The target is a Fido domain-containing protein from the Vibrionaceae, possibly a single domain of it, and the binder is a nanobody.

Target sequence: MITLSLDDVINIHDEILTTERGSQGYYGNDRLGGALGRIETNVLYGGMDDLFEVAALYIEAISKGHCFVDANKRTALTAASTFLELHDVTLKTEKNLAYVVESFVKNEINSNDLADILREMSIY

Starting nanobody: QVQLVESGGGSVQAGGSLRLSCAASGSVFGIRAMGWYRQAPGKQRELVAAIAGFGITGYADFVKGRFTISRDNAKNTVYLQMNSLKPEDTAVYYCKANKLDTLGGYYVYDYWGQGTQVTVSS

Modelled complex:
């Protein structure tokens, strides 16, 4: 299973801001790097092999980590979509996904719920 | 309709390098991801490298930093720079493109090139 690096996520964030108004910046507090490293460890050594569970972990790490000055939720969704795309899975990026990520950030749904929704909204 | 044309294959000695190219033409709007697959005789086709949105790349574990995928969006072309080639890398290399069409729904189409032979001798 291919995983996303810290540089991958930062590049996604910075590209999003070239097409939108927002403040660029990564706080640099290693929280995101640590979370991404734990995802990689779980994939390599922890037996995590479900793509949608991993995609949900990227959304959690990026959206709840407050790692960027702006665009955390959209970076989170785009990172998950890009991760799935690398594995030949197309996430339908419909309007409801924005509401789903918002509900997840508000703790109205959990990580397992998020993974199930991503699975339902994907073509593979 | 998308056509993929691979080039750059050939024979090389172990330790050598090759650069594969895959040019996409036709209805190229909506291509999201492109990648390289390979198939050796008697084996299943396997992913080598992929490039997705935002220029994000992924590699199979056996690549071990020897190959680099890149894309020239102006030419609708992807490249595979293959360094430190080994006899195990001998295979037919195929280019793949995924096209997303949202007209009337969500539709994903896969396009494949005809393949280019890479032969690595010891």
């Amino acid at each position: 299973m291919i995983t996303l690096s810290l540089d991958d996520v930062i590049n996604i964030h910075d590209e999003i801001l070239t097409t939108e108004r927002g403040s660029q910046g990564y706080y640099g507090n290693d929280r995101l790097g640590g979370a991404l490293g734990r995802i990689e460890t779980n994939v390599l050594y922890g037996g995590m092999d479900d793509l949608f569970e991993v995609a949900a972990l990227y959304i959690e790490a990026i959206s709840k980590g407050h790692c960027f000055v702006d665009a955390n939720k959209r970076t989170a969704l785009t990172a998950a979509s890009t991760f799935l795309e690398l594995h030949d899975v197309t996430l339908k990026t419909e309007k409801n996904l924005a509401y789903v990520v918002e509900s997840f950030v508000k703790n109205e749904i959990n990580s397992n719920d998020l993974a199930d929704i991503l699975r339902e909204m994907s073509i593979y | 309709q998308v056509q993929l044309v691979e080039s750059g294959g050939g024979s090389v000695q172990a330790g050598g390098s090759l650069r594969l190219s895959c040019a996409a033409s036709g209805s190229v709007f909506g291509i999201r991801a492109m990648g390289w697959y390979r198939q050796a005789p008697g084996k299943q086709r396997e992913l080598v490298a992929a490039i997705a949105g935002f220029g994000i790349t992924g590699y199979a574990d056996f690549v071990k930093g020897r190959f680099t995928i890149s894309r020239d969006n102006a030419k609708n072309t992807v490249y595979l720079q293959m360094n430190s080639l080994k006899p195990e890398d001998t295979a037919v290399y195929y280019c793949k493109a995924n096209k997303l069409d949202t007209l009337g729904g969500y539709y994903v189409y896969d396009y494949w090139g005809q393949g280019t032979q890479v032969t690595v001798s010891s």

The site combined a helical surface, including target D8, I12, E15, T78, T82, E85 and L86, with loop residues such as D88, T90, K92 and I123. CDR1 and CDR2 faced the helices, and CDR3 faced the loops. All structures and binding effects here were computed, not measured in a laboratory.

Each mutant was built on, and compared with, the best design so far, called the parent. Mutated positions belong to the binder, and the residues they touch belong to the target. Numbering is sequential along each chain and follows no antibody scheme.

## Mutant 1: A33→L/L100→Y/Y106→S

In CDR1, A33 packed against target E85. In CDR3, L100 lay on T90, and Y106 on K92 and I123. The mutations improved predicted affinity, and this mutant became the parent.

L33 stayed on E85, and S106 kept only K92. Y100 retained T90 and added a hydrogen bond to the T93 backbone. That bond may have helped, though no mutation was tested alone.

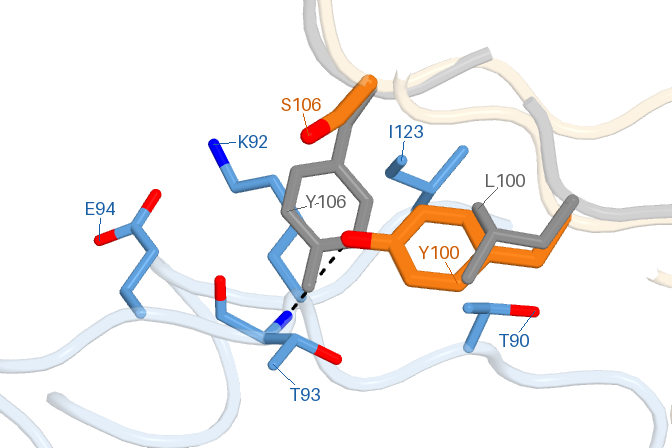
Y106→S and L100→Y near target T90, K92, T93 and I123, with old side chains gray, new ones orange and target residues blue. In every panel, a dashed line is a polar contact in that particular model; the description keeps to bonds found in a majority of the models.

## Mutant 2: L33→V/G58→L

L33 rested on target E85, while G58 in CDR2 grazed I2 and L86. The pair seemed to hurt modelled binding badly and was dropped.

V33 still met E85 and L58 packed on I2, but binder A52 lost E85 and binder N98 lost its hydrogen bond to D88. Replacing a glycine with a bulky residue may have shifted the fit.

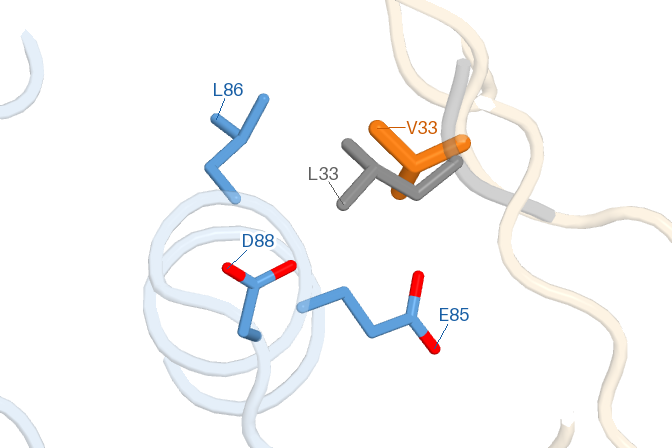
L33→V beside target E85, L86 and D88.

## Mutant 3: K96→R/Y100→E

K96 in CDR3 formed a salt bridge with target D88, and Y100 contacted T90 and T93. The predicted binding outlook was negative, so the parent stayed.

R96 preserved the bridge. E100 hydrogen-bonded to T93 but no longer packed on T90, suggesting that polar bonds could not replace the ring's surface.

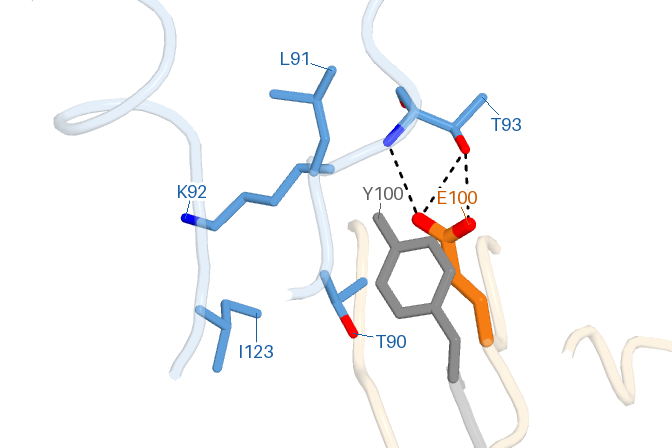
Y100→E among target T90, K92 and T93.

## Mutant 4: A50→R/I56→M

In CDR2, A50 barely reached target L86, and I56 sat against D8, I12 and T82. These mutations greatly weakened the predicted interaction and were discarded.

No reliable binding pose emerged, so the cause remained unclear. Both side chains had grown longer, and either might have fitted poorly.

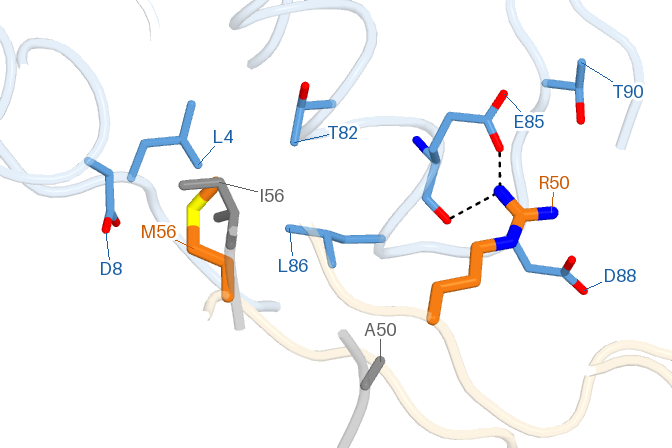
I56→M and A50→R near target D8, T82, L86 and D88.

## Mutant 5: I56→F/Y100→I

I56 contacted target D8, I12 and T82, while Y100 covered T90 and bonded to T93. The mutant was predicted to bind far worse and was set aside.

It could not be placed confidently on the target. Phenylalanine may have crowded the helices, and isoleucine has no side-chain group for hydrogen bonding.

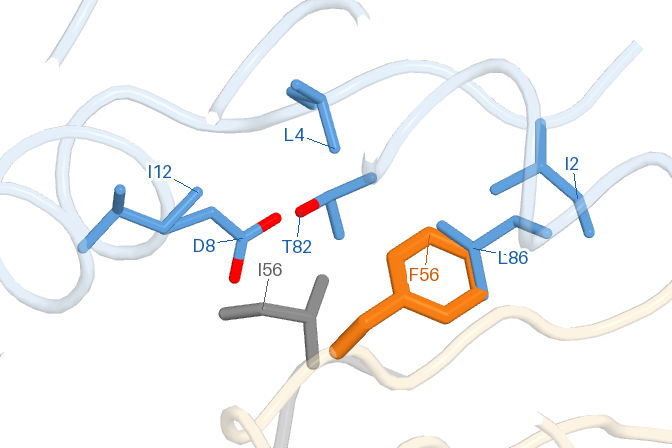
I56→F, laid onto the parent's pose, near target D8, I12 and T82.

## Mutant 6: F54→W/V108→E

F54 in CDR2 lay against target I12, E15 and T78, and V108 in CDR3 against T90 and I123. By prediction, this was a much poorer binder than the parent, which was kept.

The nanobody adopted a different pose. W54 bonded to D8 and packed on N11, I12 and E15, while E108 bonded to S81 and T93. The larger ring or the new charge probably disfavored the original arrangement.

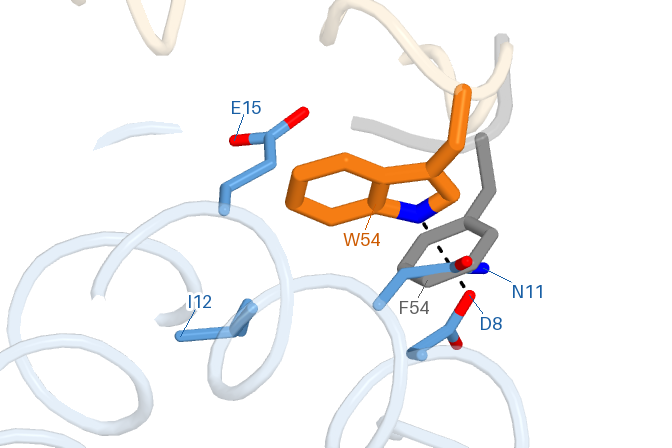
F54→W near target D8, N11, I12 and E15, with the parent laid onto the new pose.

## Mutant 7: G53→S/I56→V

G53 in CDR2 only brushed target T82 and E85, and I56 packed on D8, I12 and T82. Predicted affinity improved, making this the new parent.

S53 hydrogen-bonded to E85 through both backbone and side chain, and the smaller V56 kept isoleucine's partners. A hydroxyl suits a carboxylate, so serine plausibly contributed, although contacts around D88 also shifted.

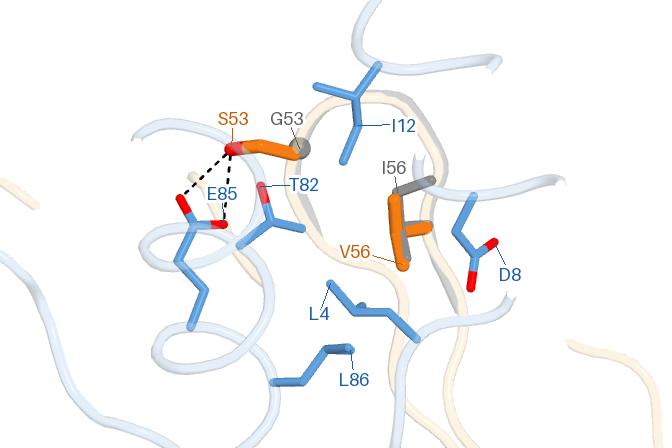
I56→V and G53→S near target D8, I12, T82 and E85.

## Mutant 8: Y100→N/S106→G

Y100 engaged target T90 and T93, and S106 touched K92. The mutations seemed very harmful to computed binding and were not kept.

No convincing pose was found. Losing the ring and adding a flexible glycine may have loosened CDR3's hold on the target loop.

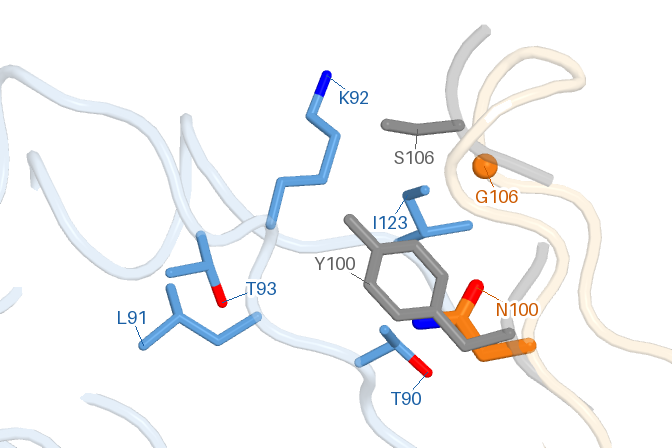
Y100→N and S106→G beside target T90, K92 and T93.

## Mutant 9: L33→Q/Y59→E

L33 now packed on target E85 and L86, while Y59 in CDR2 skimmed I2. The predicted outlook was roughly neutral, and the parent was retained.

Q33 kept E85 and hydrogen-bonded to the L86 backbone, while E59 remained peripheral. A polar bond apparently could stand in for some of leucine's packing.

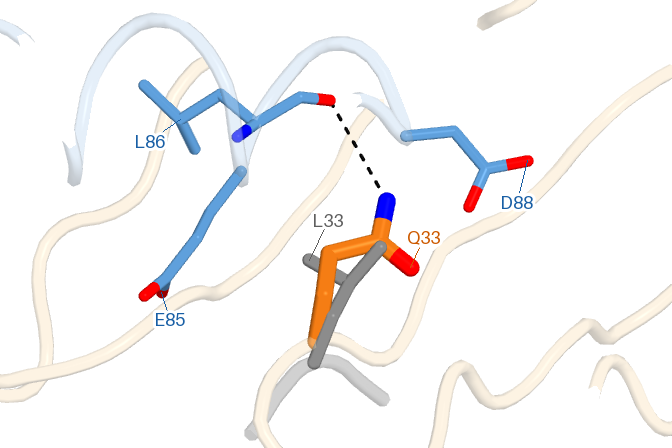
L33→Q beside target E85, L86 and D88.

## Mutant 10: A50→K/S106→H

A50 had little contact with target L86, and S106 lay against K92. The pair strengthened the predicted interaction and was carried forward.

K50 packed on L86, bonded to its backbone and formed a salt bridge with D88, while H106 stayed on K92. Lysine's hydrocarbon stem and charged tip seemed well matched to this spot. The earlier arginine had arrived with I56→M, so the two basic residues could not be compared directly.

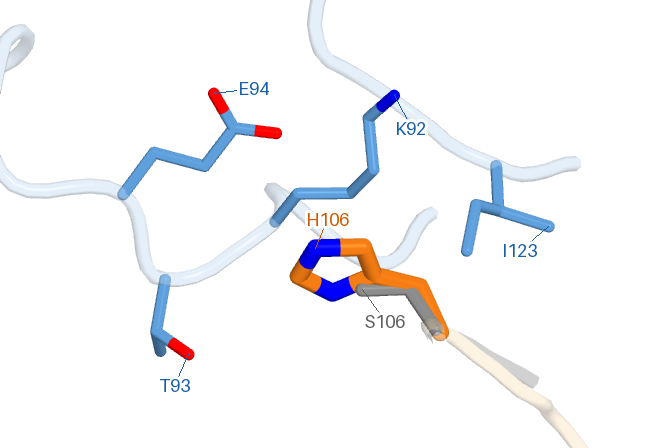
S106→H near target K92, T93, E94 and I123.

## Mutant 11: R32→T/F54→Y

R32 in CDR1 packed on target E85 and made a salt bridge with it. F54 contacted I12, E15 and T78. The mutant was predicted to bind better and replaced the parent.

T32 retained the packing without the bridge, and Y54 kept phenylalanine's partners. Binder L33 gained a backbone hydrogen bond to E85, V56 reached target L4, and N98 bonded to D88 again, although K50 lost its salt bridge. A closer overall fit may have outweighed the lost charge pairs.

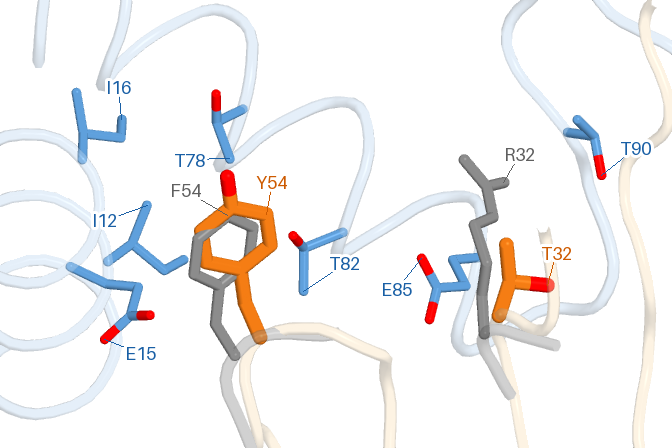
F54→Y and R32→T near target I12, E15, T78 and E85.

## Mutant 12: A52→L/N98→S

A52 in CDR2 nestled against target E85 and L86, and N98 in CDR3 hydrogen-bonded to D88. This was likely a far poorer binder in the prediction, and the parent stood.

Its pose was uncertain. Leucine may have been too large where a methyl group already touched the helix, or serine too short to reach D88.

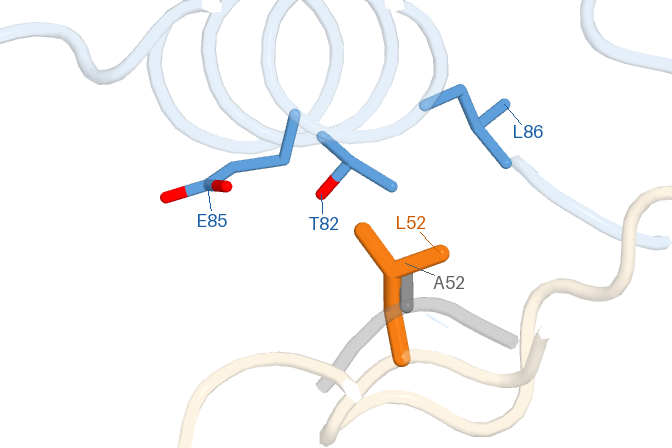
A52→L against target T82, E85 and L86.

## Mutant 13: T32→P/A52→H/V56→P

T32 touched target E85, A52 touched E85 and L86, and V56 lay among L4, D8, T82 and L86. Predicted affinity fell sharply, and the mutations were dropped.

No dependable pose remained. The prolines could have distorted both loops, and histidine again enlarged position 52.

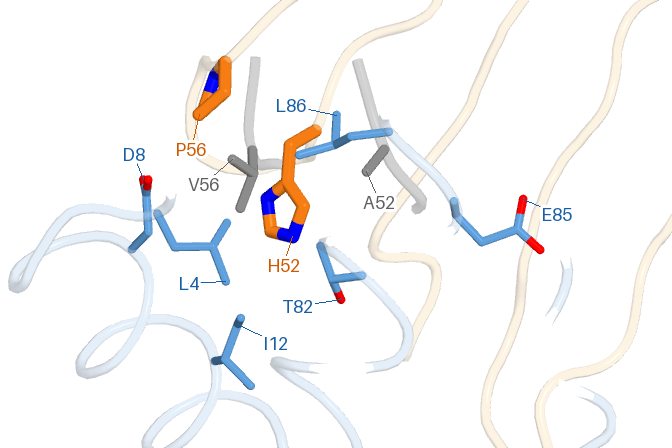
V56→P and A52→H near target L4, D8, T82, E85 and L86.

## Mutant 14: T32→N/V56→Y/V108→I

T32 rested on target E85, V56 on L4, D8, T82 and L86, and V108 on T90 and I123. The set seemed to hurt modelled binding severely, leaving the parent in place.

The complex could not be modelled with confidence. As in mutant 5, an aromatic ring at 56 was a plausible cause, but not an isolated one.

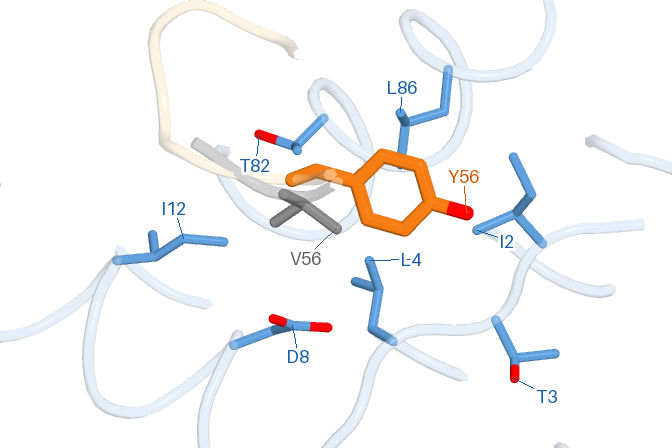
V56→Y, laid onto the parent's pose, near target L4, D8, T82 and L86.

## Mutant 15: V56→A/Y100→T/T102→N

V56 packed on target L4, D8, T82 and L86. Y100 held T90 and T93, and T102 in CDR3 grazed T93. The computed outlook was negative, and the parent was kept.

A56 retained only D8, T100 scarcely reached T90, and N102 made no steady contact. Binder H106 also lost K92. Shrinking the side chains at 56 and 100 probably removed useful packing from both parts of the site.

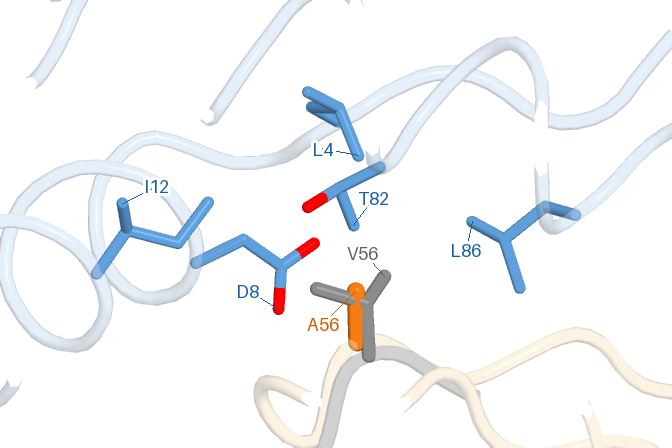
V56→A near target L4, D8, T82 and L86.

## Mutant 16: T32→I/T102→G

T32 packed against target E85, and T102 lightly touched T93. The pair weakened the predicted interaction and was not adopted.

I32 added T90, while G102 had no stable partner. Binder K50 regained its salt bridge with D88 but lost I2, and binder L33 lost its backbone bond to E85 as A52 lost its packing there. Isoleucine may have disturbed the fit around that glutamate.

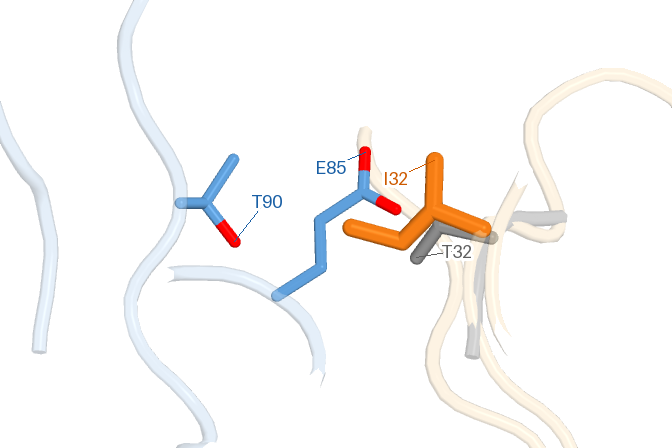
T32→I beside target E85 and T90.

## Mutant 17: A52→V/Y54→S/T57→H

A52 contacted target E85 and L86, Y54 covered I12, E15 and T78, and T57 in CDR2 brushed I2. The mutant was predicted to bind much worse and was discarded.

V52 kept alanine's partners and H57 stayed marginal, but S54 barely reached E15. Binder L33 and S53 lost their hydrogen bonds to E85. Removing the ring probably cost packing, and valine may have pushed its neighbors off the helix.

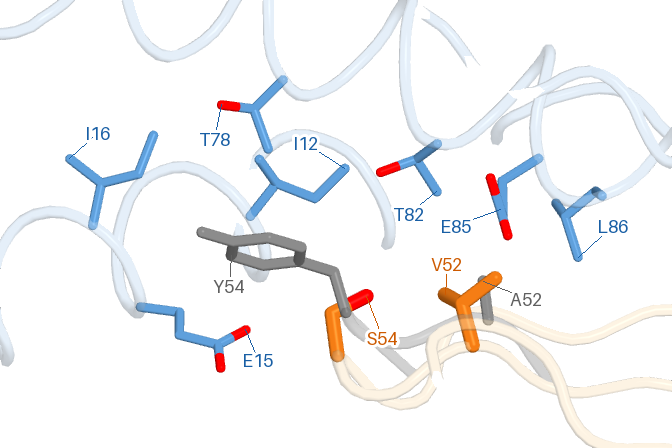
A52→V and Y54→S near target I12, E15, T78, E85 and L86.

## Mutant 18: K50→W/G58→M/V108→Y

K50 packed on target I2 and L86 and bonded to the L86 backbone. G58 grazed I2, and V108 met T90 and I123. By prediction, this was a far poorer binder than the parent, which was retained.

No trustworthy pose was obtained. All three mutations added bulk, so crowding was a reasonable but unproven explanation.

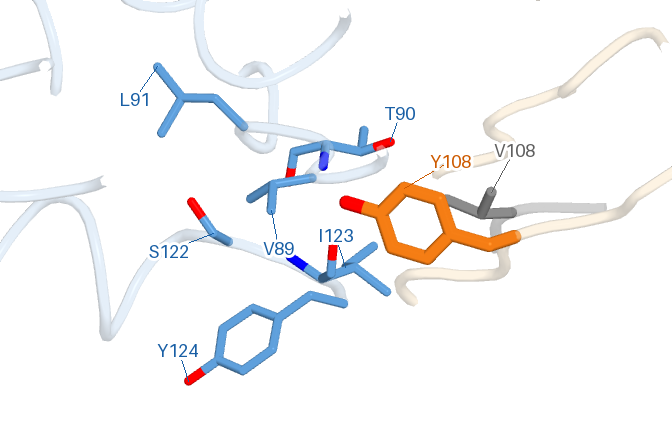
V108→Y, laid onto the parent's pose, near target T90 and I123.

## The best design and its lessons

Mutant 11 was the best overall, with a confidently modelled interface and far better predicted binding than the start. It carried R32→T/A33→L/A50→K/G53→S/F54→Y/I56→V/L100→Y/Y106→H.

Final sequence: QVQLVESGGGSVQAGGSLRLSCAASGSVFGITLMGWYRQAPGKQRELVAKIASYGVTGYADFVKGRFTISRDNAKNTVYLQMNSLKPEDTAVYYCKANKYDTLGGHYVYDYWGQGTQVTVSS

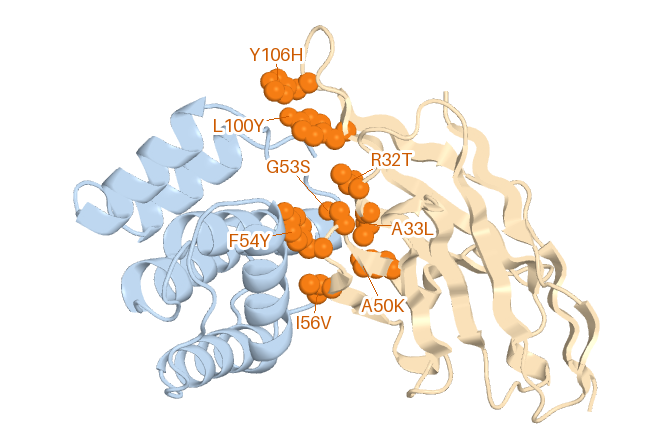
The final complex, with the target pale blue, the binder pale orange and side chains that differ from the start shown as orange spheres.

Because mutations always came in groups, preferences at single positions remained inferences. Around target E85 and L86, the predictions favored close packing with hydrogen bonds: threonine at binder position 32, leucine or glutamine at 33, lysine at 50, alanine at 52 and serine at 53. A salt bridge to E85 appeared dispensable. Further along the helical surface, they favored tyrosine or phenylalanine at 54 and a compact branched residue, such as valine, at 56.

On the target loops, the favored design met D88 with binder K96 and N98, T90 and T93 with Y100, K92 with H106, and T90 and I123 with V108. The predictions argued against enlarging binder positions 52, 58 or 108, placing a ring or a much smaller residue at 56, and removing the aromatic ring at 54 or 100.